Mutations in a minibinder against an antitoxin toxin-binding domain

The site on this target, an antitoxin Xre/MbcA/ParS-like toxin-binding domain-containing protein from Pseudomonadota, poses a problem of mixed chemistry. Its helices present leucine, methionine and phenylalanine among many arginines and several acidic residues, so a binder must cover nonpolar surface while accommodating the charges beside it. All structures and effects on binding described here come from prediction, not laboratory measurement.

Target sequence: MKVTCAKICKLDRRRSVVTAVSRKLDKTNRRALARMTTKVFQYWKLTNSNQLAMLGLSNASHSTLLRYRHGAPMASNRDLLERAGHILSIHKSLRLIFPQDRDLAYAWMTQRNQAFHGKSPVEVISEWGFTGLLMIRTYLDRCRQH

Starting 80-residue binder: MSRVSSRLLRRFREAGPALDEVLRDASPEVRRFYYRLYRRAERTGSEEAIEEFLRAFSARAMTFAFIALYGSGRYRRFLR

The two are predicted to dock like this:
Amino acid sequence: MKVTCAKICKLDRRRSVVTAVSRKLDKTNRRALARMTTKVFQYWKLTNSNQLAMLGLSNASHSTLLRYRHGAPMASNRDLLERAGHILSIHKSLRLIFPQDRDLAYAWMTQRNQAFHGKSPVEVISEWGFTGLLMIRTYLDRCRQH
Amino acid sequence: MSRVSSRLLRRFREAGPALDEVLRDASPEVRRFYYRLYRRAERTGSEEAIEEFLRAFSARAMTFAFIALYGSGRYRRFLR
């Protein structure tokens, strides 16, 4: 199943997509999200600056990043939660695309790639912010399905 | 003259009115991203632009559904 945009929007005028969008994550969920997201950053061997950029956080938020590594719940900010979700989706896609080679799946994020005009996915995200994050996410979605 | 499927056009036309509500609490950066794709699709009418927008918009919805269910063992196995 892939929930289509039209189906999401139509059903959700009042309920289904709004339920998914308006569904609030409890603190336990947001703690797990923080731990999983920062674990993925460790696997990708990102610098602290790159990790902040992935989450749309300023360099002044280094202490916030440290708290997430120790399991503090992510803020219930929809922007932050969306970014974390895209990050986990990217991680899952890479593991599915490279199911027999974990090292290759994780190295992909920092390798220069001609699909991104010689930039690595991490460089694309650091340069373009949310736009870069979605470029990488949707690129991998296409790789898995087409 | 390219033809866009009627199903794809219906999905696109239904997304427009929902955009403000779905993005109400998104940052200006995130709103600019989704609106830029939407307006390009609206302006050109091309199947490519509509698909690009719908792919991104659907990815947002699926991502919120995914993190709501993150606790299942299915995803956690990828972190081992």
């Amino acid at each position: 199943m892939k929930v289509t945009c039209a189906k999401i929007c139509k059903l959700d005028r009042r309920r289904s997509v709004v339920t998914a969008v308006s569904r609030k994550l409890d603190k336990t969920n947001r703690r797990a999200l923080a731990r999983m997201t920062t674990k993925v950053f460790q696997y990708w061997k990102l610098t602290n600056s790159n990790q902040l950029a992935m989450l749309g956080l300023s360099n002044a938020s280094h202490s916030t990043l440290l708290r997430y590594r120790h399991g503090a719940p992510m803020a219930s900010n929809r922007d932050l939660l969306e970014r974390a979700g895209h990050i986990l989706s990217i991680h899952k896609s890479l593991r599915l695309i490279f199911p027999q080679d974990r090292d290759l799946a994780y190295a992909w994020m920092t390798q220069r790639n001609q699909a991104f005009h010689g930039k690595s996915p991490v460089e694309v995200i650091s340069e373009w912010g949310f736009t870069g994050l979605l470029m990488i996410r949707t690129y991998l979605d296409r790789c898995r399905q087409h | 003259m390219s033809r866009v499927s009627s199903r794809l056009l219906r999905r696109f036309r239904e997304a427009g009115p929902a955009l403000d509500e779905v993005l109400r609490d998104a940052s200006p950066e995130v709103r600019r991203f989704y609106y830029r794709l939407y307006r390009r699709a609206e302006r050109t009418g091309s199947e490519e632009a509509i698909e690009e927008f719908l792919r991104a918009f659907s990815a947002r919805a699926m991502t919120f559904a995914f993190i709501a269910l993150y606790g299942s063992g299915r995803y956690r196995r990828f972190l081992r």

Each trial mutates the incumbent, the best design so far. Its mutations are carried forward only if the variant ranks higher.

Trial 1 combines R10M and R60A. Binder Arg10 has no stable target contact, while Arg60 forms a salt bridge with target Glu82, close to the like charge of Arg78. The prediction, in short, is much worse binding. Met10 makes no contact either, and Ala60 only grazes target Val21, Glu82 and His86. The lost salt bridge is the likely cause, though R60A is not tested alone.

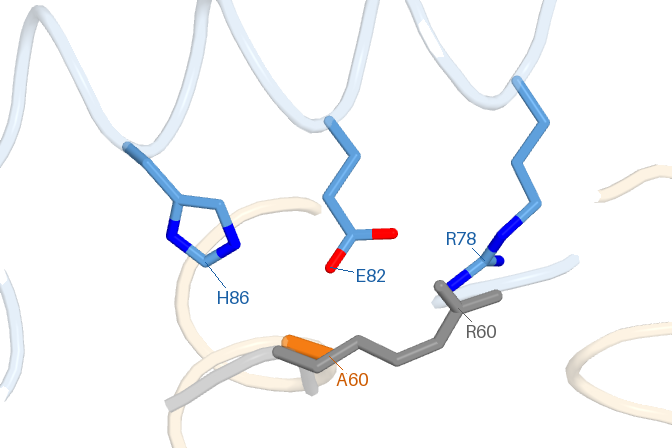
R60A near target Arg78, Glu82 and His86, with the old side chain gray, the new one orange and target residues blue. Each close-up shows one of several predicted models, with close polar atoms joined by dashes; the text follows the consensus of the predictions, so the two can differ.

Trial 2 introduces F33P, F66M and Y70V. Binder Phe33 lies against target Phe130, Thr131 and Leu134, Phe66 against Leu88, and Tyr70 against Ala32 and Met36. Benchmarked against the incumbent, the variant ranks higher for predicted binding and replaces it. Pro33 keeps all three partners, Met66 meets target Gly85, and Val70 retains Met36. Binder Tyr34 gains a hydrogen bond to target His86 and joins Ala56 on target Leu134, while binder Tyr75 loses target His91. Trimming three aromatic rings may let the helices seat better, but no single mutation can be credited.

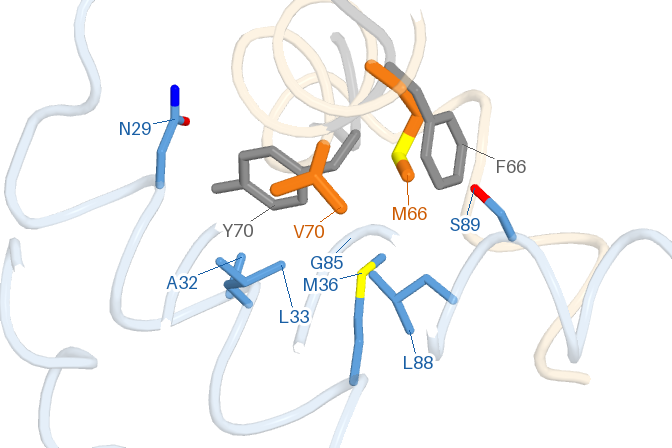
Y70V and F66M near target Ala32, Met36, Gly85 and Leu88.

Trial 3 pairs R36N with R55E. Binder Arg36 now only brushes target Thr131, and Arg55 rests on Thr138 and the like-charged Arg142. With both installed, the binder is expected to be about equivalent. Asn36 has no lasting contact, and Glu55 forms a salt bridge with target Arg142 but leaves Thr138. Water may screen this ion pair enough to make it worth little.

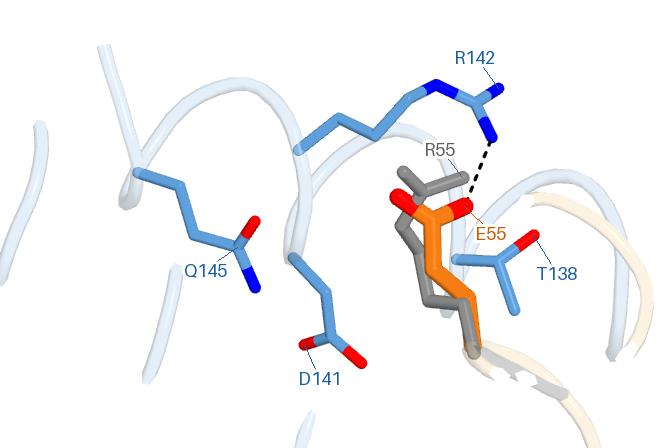
R55E near target Thr138, Asp141, Arg142 and Gln145.

Trial 4 makes L9T, R36L and R80L. Binder Leu9 has no stable contact, Arg36 grazes target Thr131, and the Arg80 backbone hydrogen-bonds to target Arg102. The net result is essentially unaffected binding in the model. Thr9 and Leu36 hold no contacts, Leu80 only skims target Arg95, and binder Leu79 moves its backbone bond from target Tyr43 to His91. The replaced side chains appear to contribute little.

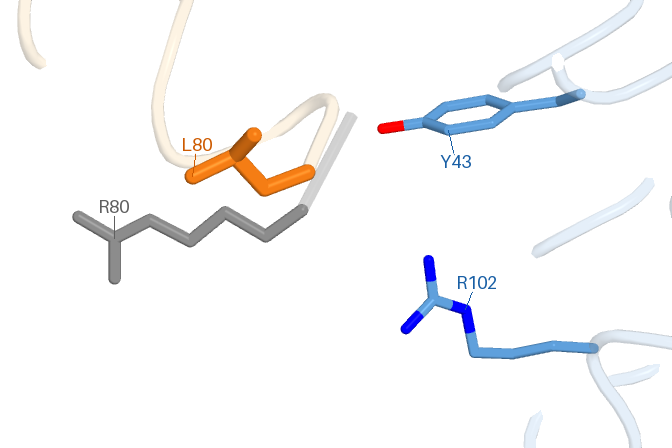
R80L near target Tyr43 and Arg102.

Trial 5 tests D25E, T63A and V70P. Binder Asp25 contacts target Arg78, Thr63 lies on Gly85 and His86 and hydrogen-bonds to Arg137, and Val70 touches Met36. For this variant, the interface is predicted to bind far worse. The pose shifts, Glu25 hardly reaches Arg78, Ala63 keeps only Gly85, and Pro70 loses Met36. Removing the threonine hydroxyl or constraining the loop with proline could each be responsible.

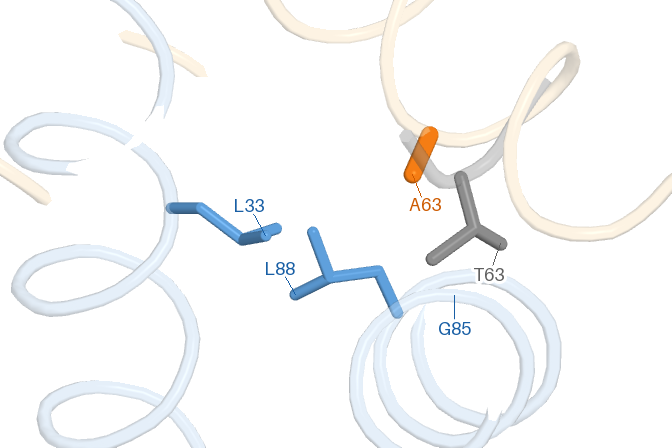
T63A near target Leu33, Gly85 and Leu88, with the old binder laid onto the new pose.

Trial 6 places R13E and E14D in the binder's first helix, where Arg13 has no stable contact and Glu14 grazes target Cys9. In a word, the predicted effect is neutral. Neither new residue engages the target, which probably explains why even a charge reversal is tolerated.

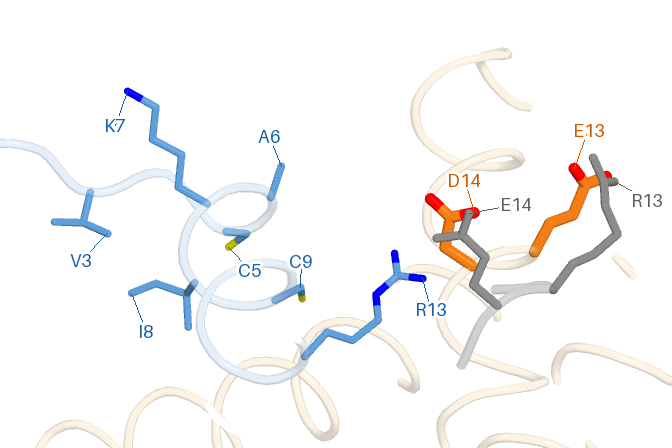
E14D and R13E near target residues including Lys7, Ile8, Cys9 and Arg13.

Trial 7 alters the same helix with E14R and G16N. Binder Glu14 has only its faint contact with target Cys9, and Gly16 has none. Against the incumbent, the variant ranks far lower for predicted binding. The pose shifts, Arg14 finds no partner, and Asn16 brushes target Asp12 and Arg15. These sparse contacts do not explain the loss.

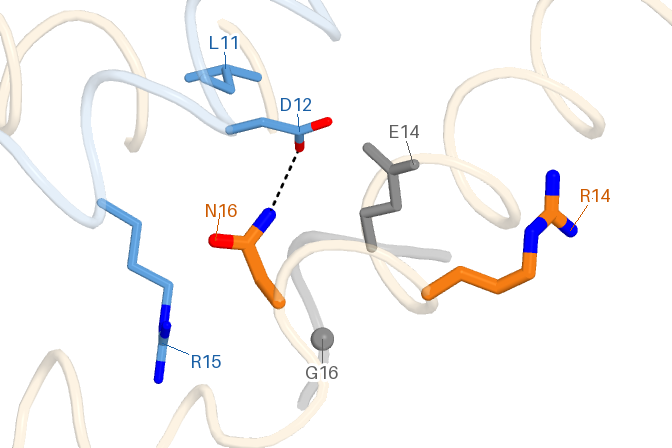
E14R and G16N near target Leu11, Asp12 and Arg15, with the old binder laid onto the new pose.

Trial 8 combines R60K and F78H. Binder Arg60 pairs with target Glu82, while Phe78 lies on Lys92 and Leu96 and bonds through its backbone to His91 and Arg95. With these installed, the binder is expected to perform about equally. Lys60 preserves the salt bridge, and His78 keeps Lys92 and Arg95. The pose shifts, and binder Thr63 loses its bond to target Arg137 as Tyr75 regains one to His91. Set beside trial 1, this suggests that either positive side chain serves at position 60.

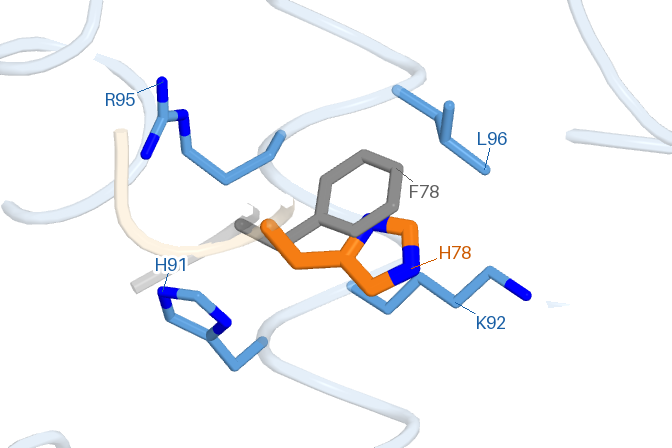
F78H near target His91, Lys92, Arg95 and Leu96.

Trial 9 makes R13E, R55L and R80D. Binder Arg13 has no stable contact, Arg55 rests on target Thr138 and Arg142, and the Arg80 backbone bonds to Arg102. The overall prediction is little change in binding. Glu13 stays free, Leu55 lies across target Thr138, Asp141 and Arg142, and Asp80 keeps the backbone bond. Position 55 has now accepted positive, negative and nonpolar residues, so its charge seems unimportant.

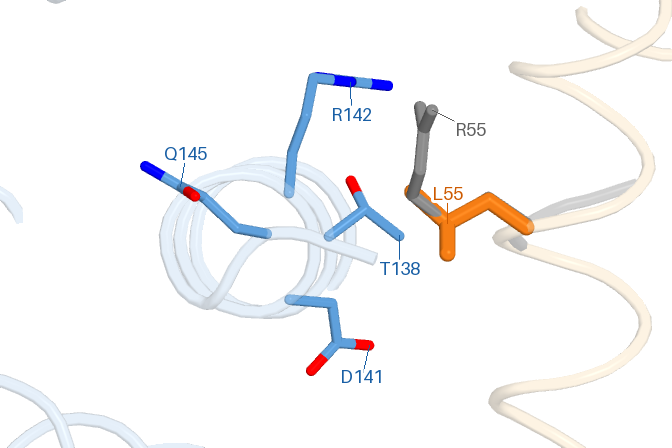
R55L near target Thr138, Asp141, Arg142 and Gln145.

Trial 10 introduces A56S and A59W in the third helix. Binder Ala56 sits against target Leu134, and Ala59 lightly touches His86, Arg137 and Asp141. The resulting interface is modelled to bind far worse. Ser56 loses Leu134, while Trp59 spreads over target Arg137, Thr138 and Asp141, and binder Arg55 leaves target Thr138 and Arg142 for a salt bridge with Asp141. The large ring may wedge the helices apart, or serine may suit the leucine surface poorly.

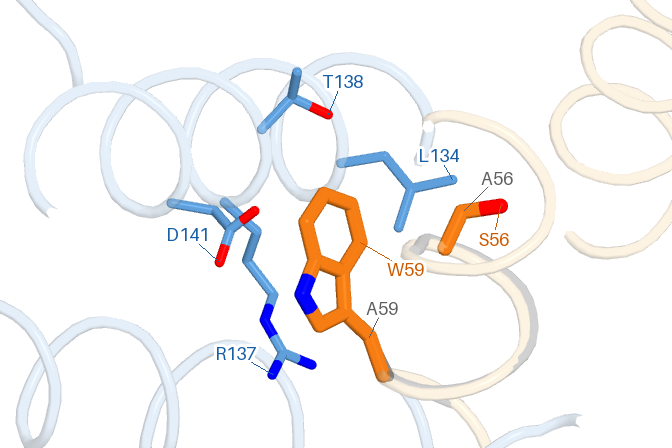
A59W and A56S near target Leu134, Arg137, Thr138 and Asp141.

Trial 11 pairs M62D with L69N. Binder Met62 grazes target Arg137, and Leu69 has no stable contact. Put simply, predicted binding is better, and the variant becomes the incumbent. Asp62 still only grazes Arg137, Asn69 brushes target Asn29, and binder Tyr75 recovers its hydrogen bond to target His91. Polar residues may suit these marginal positions, particularly an acid near an arginine, but the contacts do not establish a cause.

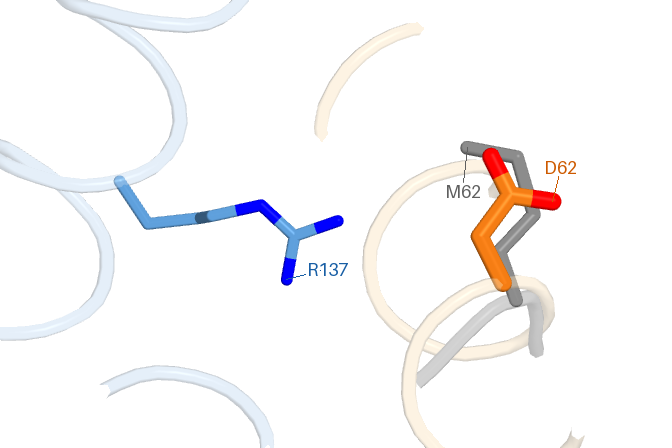
M62D near target Arg137.

Trial 12 tests A59K, F64K and N69Y. Binder Ala59 contacts target Arg137 and bonds to it through the backbone, Phe64 lies on Arg78 and Glu82, and Asn69 brushes Asn29. Compared with the incumbent, the variant ranks far lower for predicted binding. Lys59 adds a salt bridge with target Asp141, but Lys64 holds no contact and Tyr69 only skims Lys92. Binder Glu29 and Pro33 lose target Phe130 and Leu134, respectively. Lost aromatic packing may be responsible, as may bulk at position 59, a feature shared with trial 10.

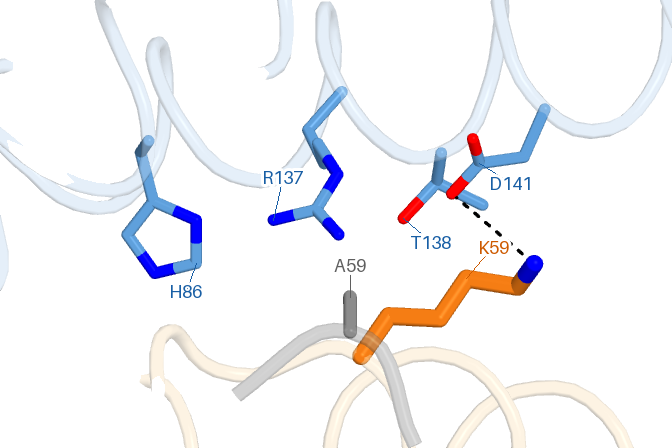
A59K near target His86, Arg137, Thr138 and Asp141.

Trial 13 makes R60Y, L79V and R80T. Binder Arg60 pairs with target Glu82, Leu79 lies on Met36 and His91 with a backbone bond to Tyr43, and Arg80 now only grazes Arg95 and Arg102. With these installed, the binder is predicted to be inferior. Tyr60 touches target Val18 and Glu82 without a salt bridge, Val79 trades His91 for Lys39 and Val40, and Thr80 makes only faint contacts. Binder Pro33 and Ala56 both leave target Leu134. The result again fits a need for positive charge at position 60, although L79V may contribute.

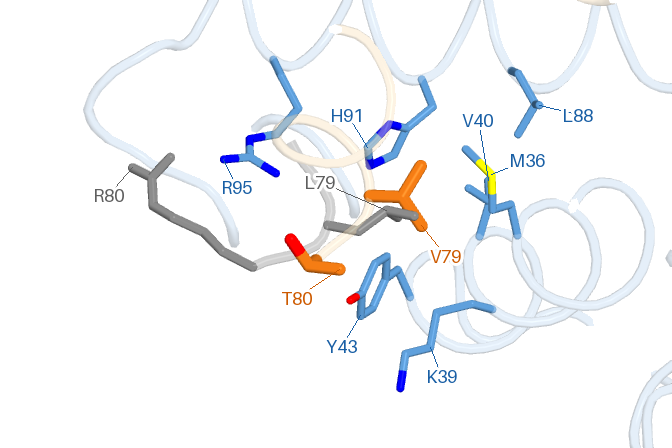
L79V and R80T near target Met36, Lys39, Val40, Tyr43, His91 and Arg95.

Trial 14 combines F78Y and R80E. Binder Phe78 rests on target Lys92 and Leu96 with a backbone bond to Arg95, and Arg80 brushes Arg95 and Arg102. On balance, computed binding is about the same. Tyr78 retains the phenylalanine's contacts and adds a backbone bond to target His91, while the Glu80 backbone bonds to Arg102. The conserved ring probably does the same work as before.

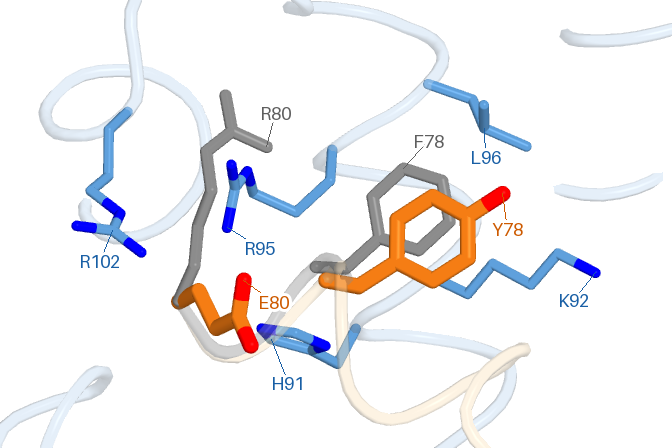
F78Y and R80E near target His91, Lys92, Arg95, Leu96 and Arg102.

Trial 15 introduces M66Q, F78M and L79E. Binder Met66 covers target Gly85 and Leu88, Phe78 covers Lys92 and Leu96, and Leu79 covers Met36 and His91. This interface is predicted to bind worse. Gln66 only skims target Ser89 and Lys92, Met78 keeps just Lys92, and Glu79 hydrogen-bonds to Tyr43 but leaves Met36 and His91. The new polar bond apparently cannot offset nonpolar packing lost at three positions.

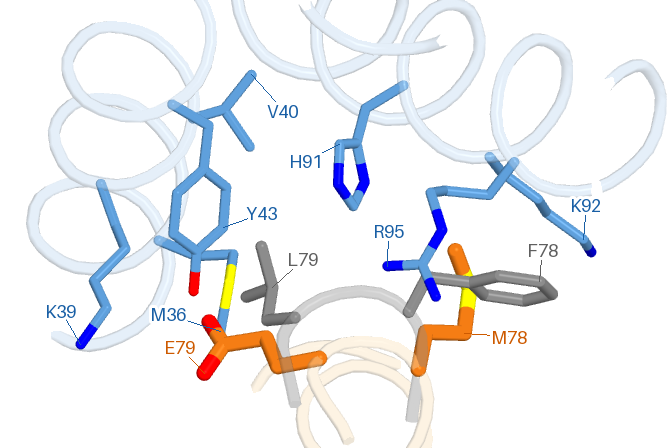
L79E and F78M near target Met36, Tyr43, His91, Lys92 and Arg95.

Trial 16 tests V30Y, Y34M and Y75F. Binder Val30 touches target Asp79 and Phe130, and Tyr34 lies on Phe130 and Leu134 while hydrogen-bonding to Glu82 and His86. Binder Tyr75 contacts target Met36, Leu88 and Lys92 and bonds to His91. In brief, predicted binding is much worse. Tyr30 keeps only Phe130, Met34 barely reaches Leu134, and Phe75 keeps Met36 and Leu88. Binder Glu29 and Pro33 also lose contacts with target Phe130. Losing Tyr34 is a plausible main cause, since trial 2 improves without the Tyr75 bond, but the mutations are not separated.

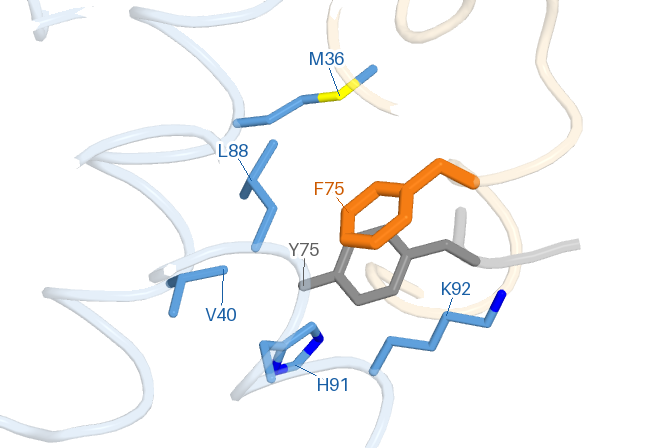
Y75F near target Met36, Val40, Leu88, His91 and Lys92.

Trial 17 pairs V70P with L79F. Binder Val70 lies on target Leu33 and Met36, and Leu79 on Met36 and His91. Measured against the incumbent's prediction, the variant ranks far lower for binding. The model cannot place it reliably, so no new contacts can be assigned. Both variants carrying V70P fare badly, which casts suspicion on proline in this loop, though Phe79 might also crowd its site.

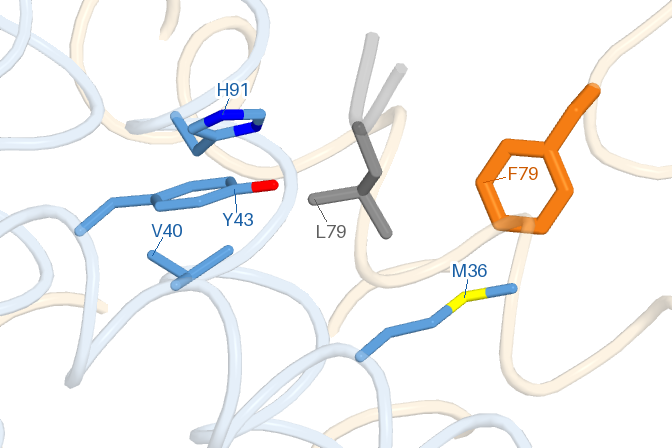
L79F near target Met36, Val40, Tyr43 and His91, with the variant laid onto the incumbent's pose.

The best design overall is the trial 11 variant, which carries F33P, M62D, F66M, L69N and Y70V. It is predicted to bind better than the start, with a confidently modelled interface.

Final binder sequence: MSRVSSRLLRRFREAGPALDEVLRDASPEVRRPYYRLYRRAERTGSEEAIEEFLRAFSARADTFAMIANVGSGRYRRFLR

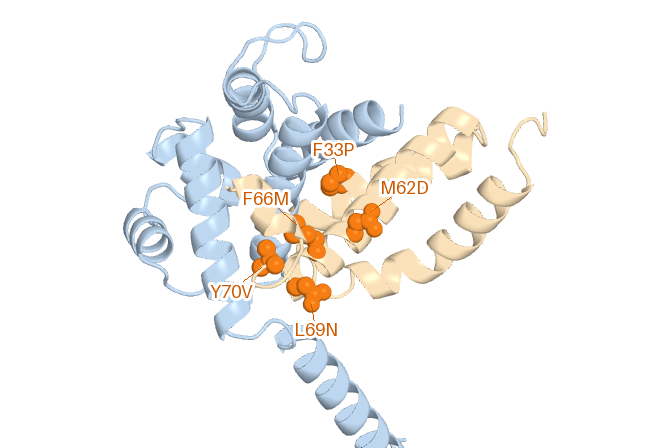
The final complex, with the target pale blue, the binder pale orange and side chains that differ from the start as orange spheres.

The predictions favor a binder that covers two nonpolar regions of this target and satisfies the polar residues between them, although grouped mutations leave each position's share uncertain. Around target Phe130 and Leu134, they favor compact binder residues, namely Val30, Pro33 and Ala56, together with Tyr34, whose ring packs while its hydroxyl reaches Glu82 and His86. Along target Leu33, Met36 and Leu88, they favor the nonpolar surfaces of binder Met66, Ile67, Val70, Tyr75 and Leu79, with a ring at position 78 beside target Lys92. Between these regions, the preferred binder residues are arginine or lysine at 60 for target Glu82, threonine at 63 for His86 and Arg137, and phenylalanine at 64 against Arg78 and Glu82.

Polar residues suit binder positions 62 and 69, while 13, 36, 55 and 80 tolerate varied chemistry. The predictions argue against bulk at 59, proline at 70, loss of the positive charge at 60, and trading established packing for a new salt bridge or hydrogen bond.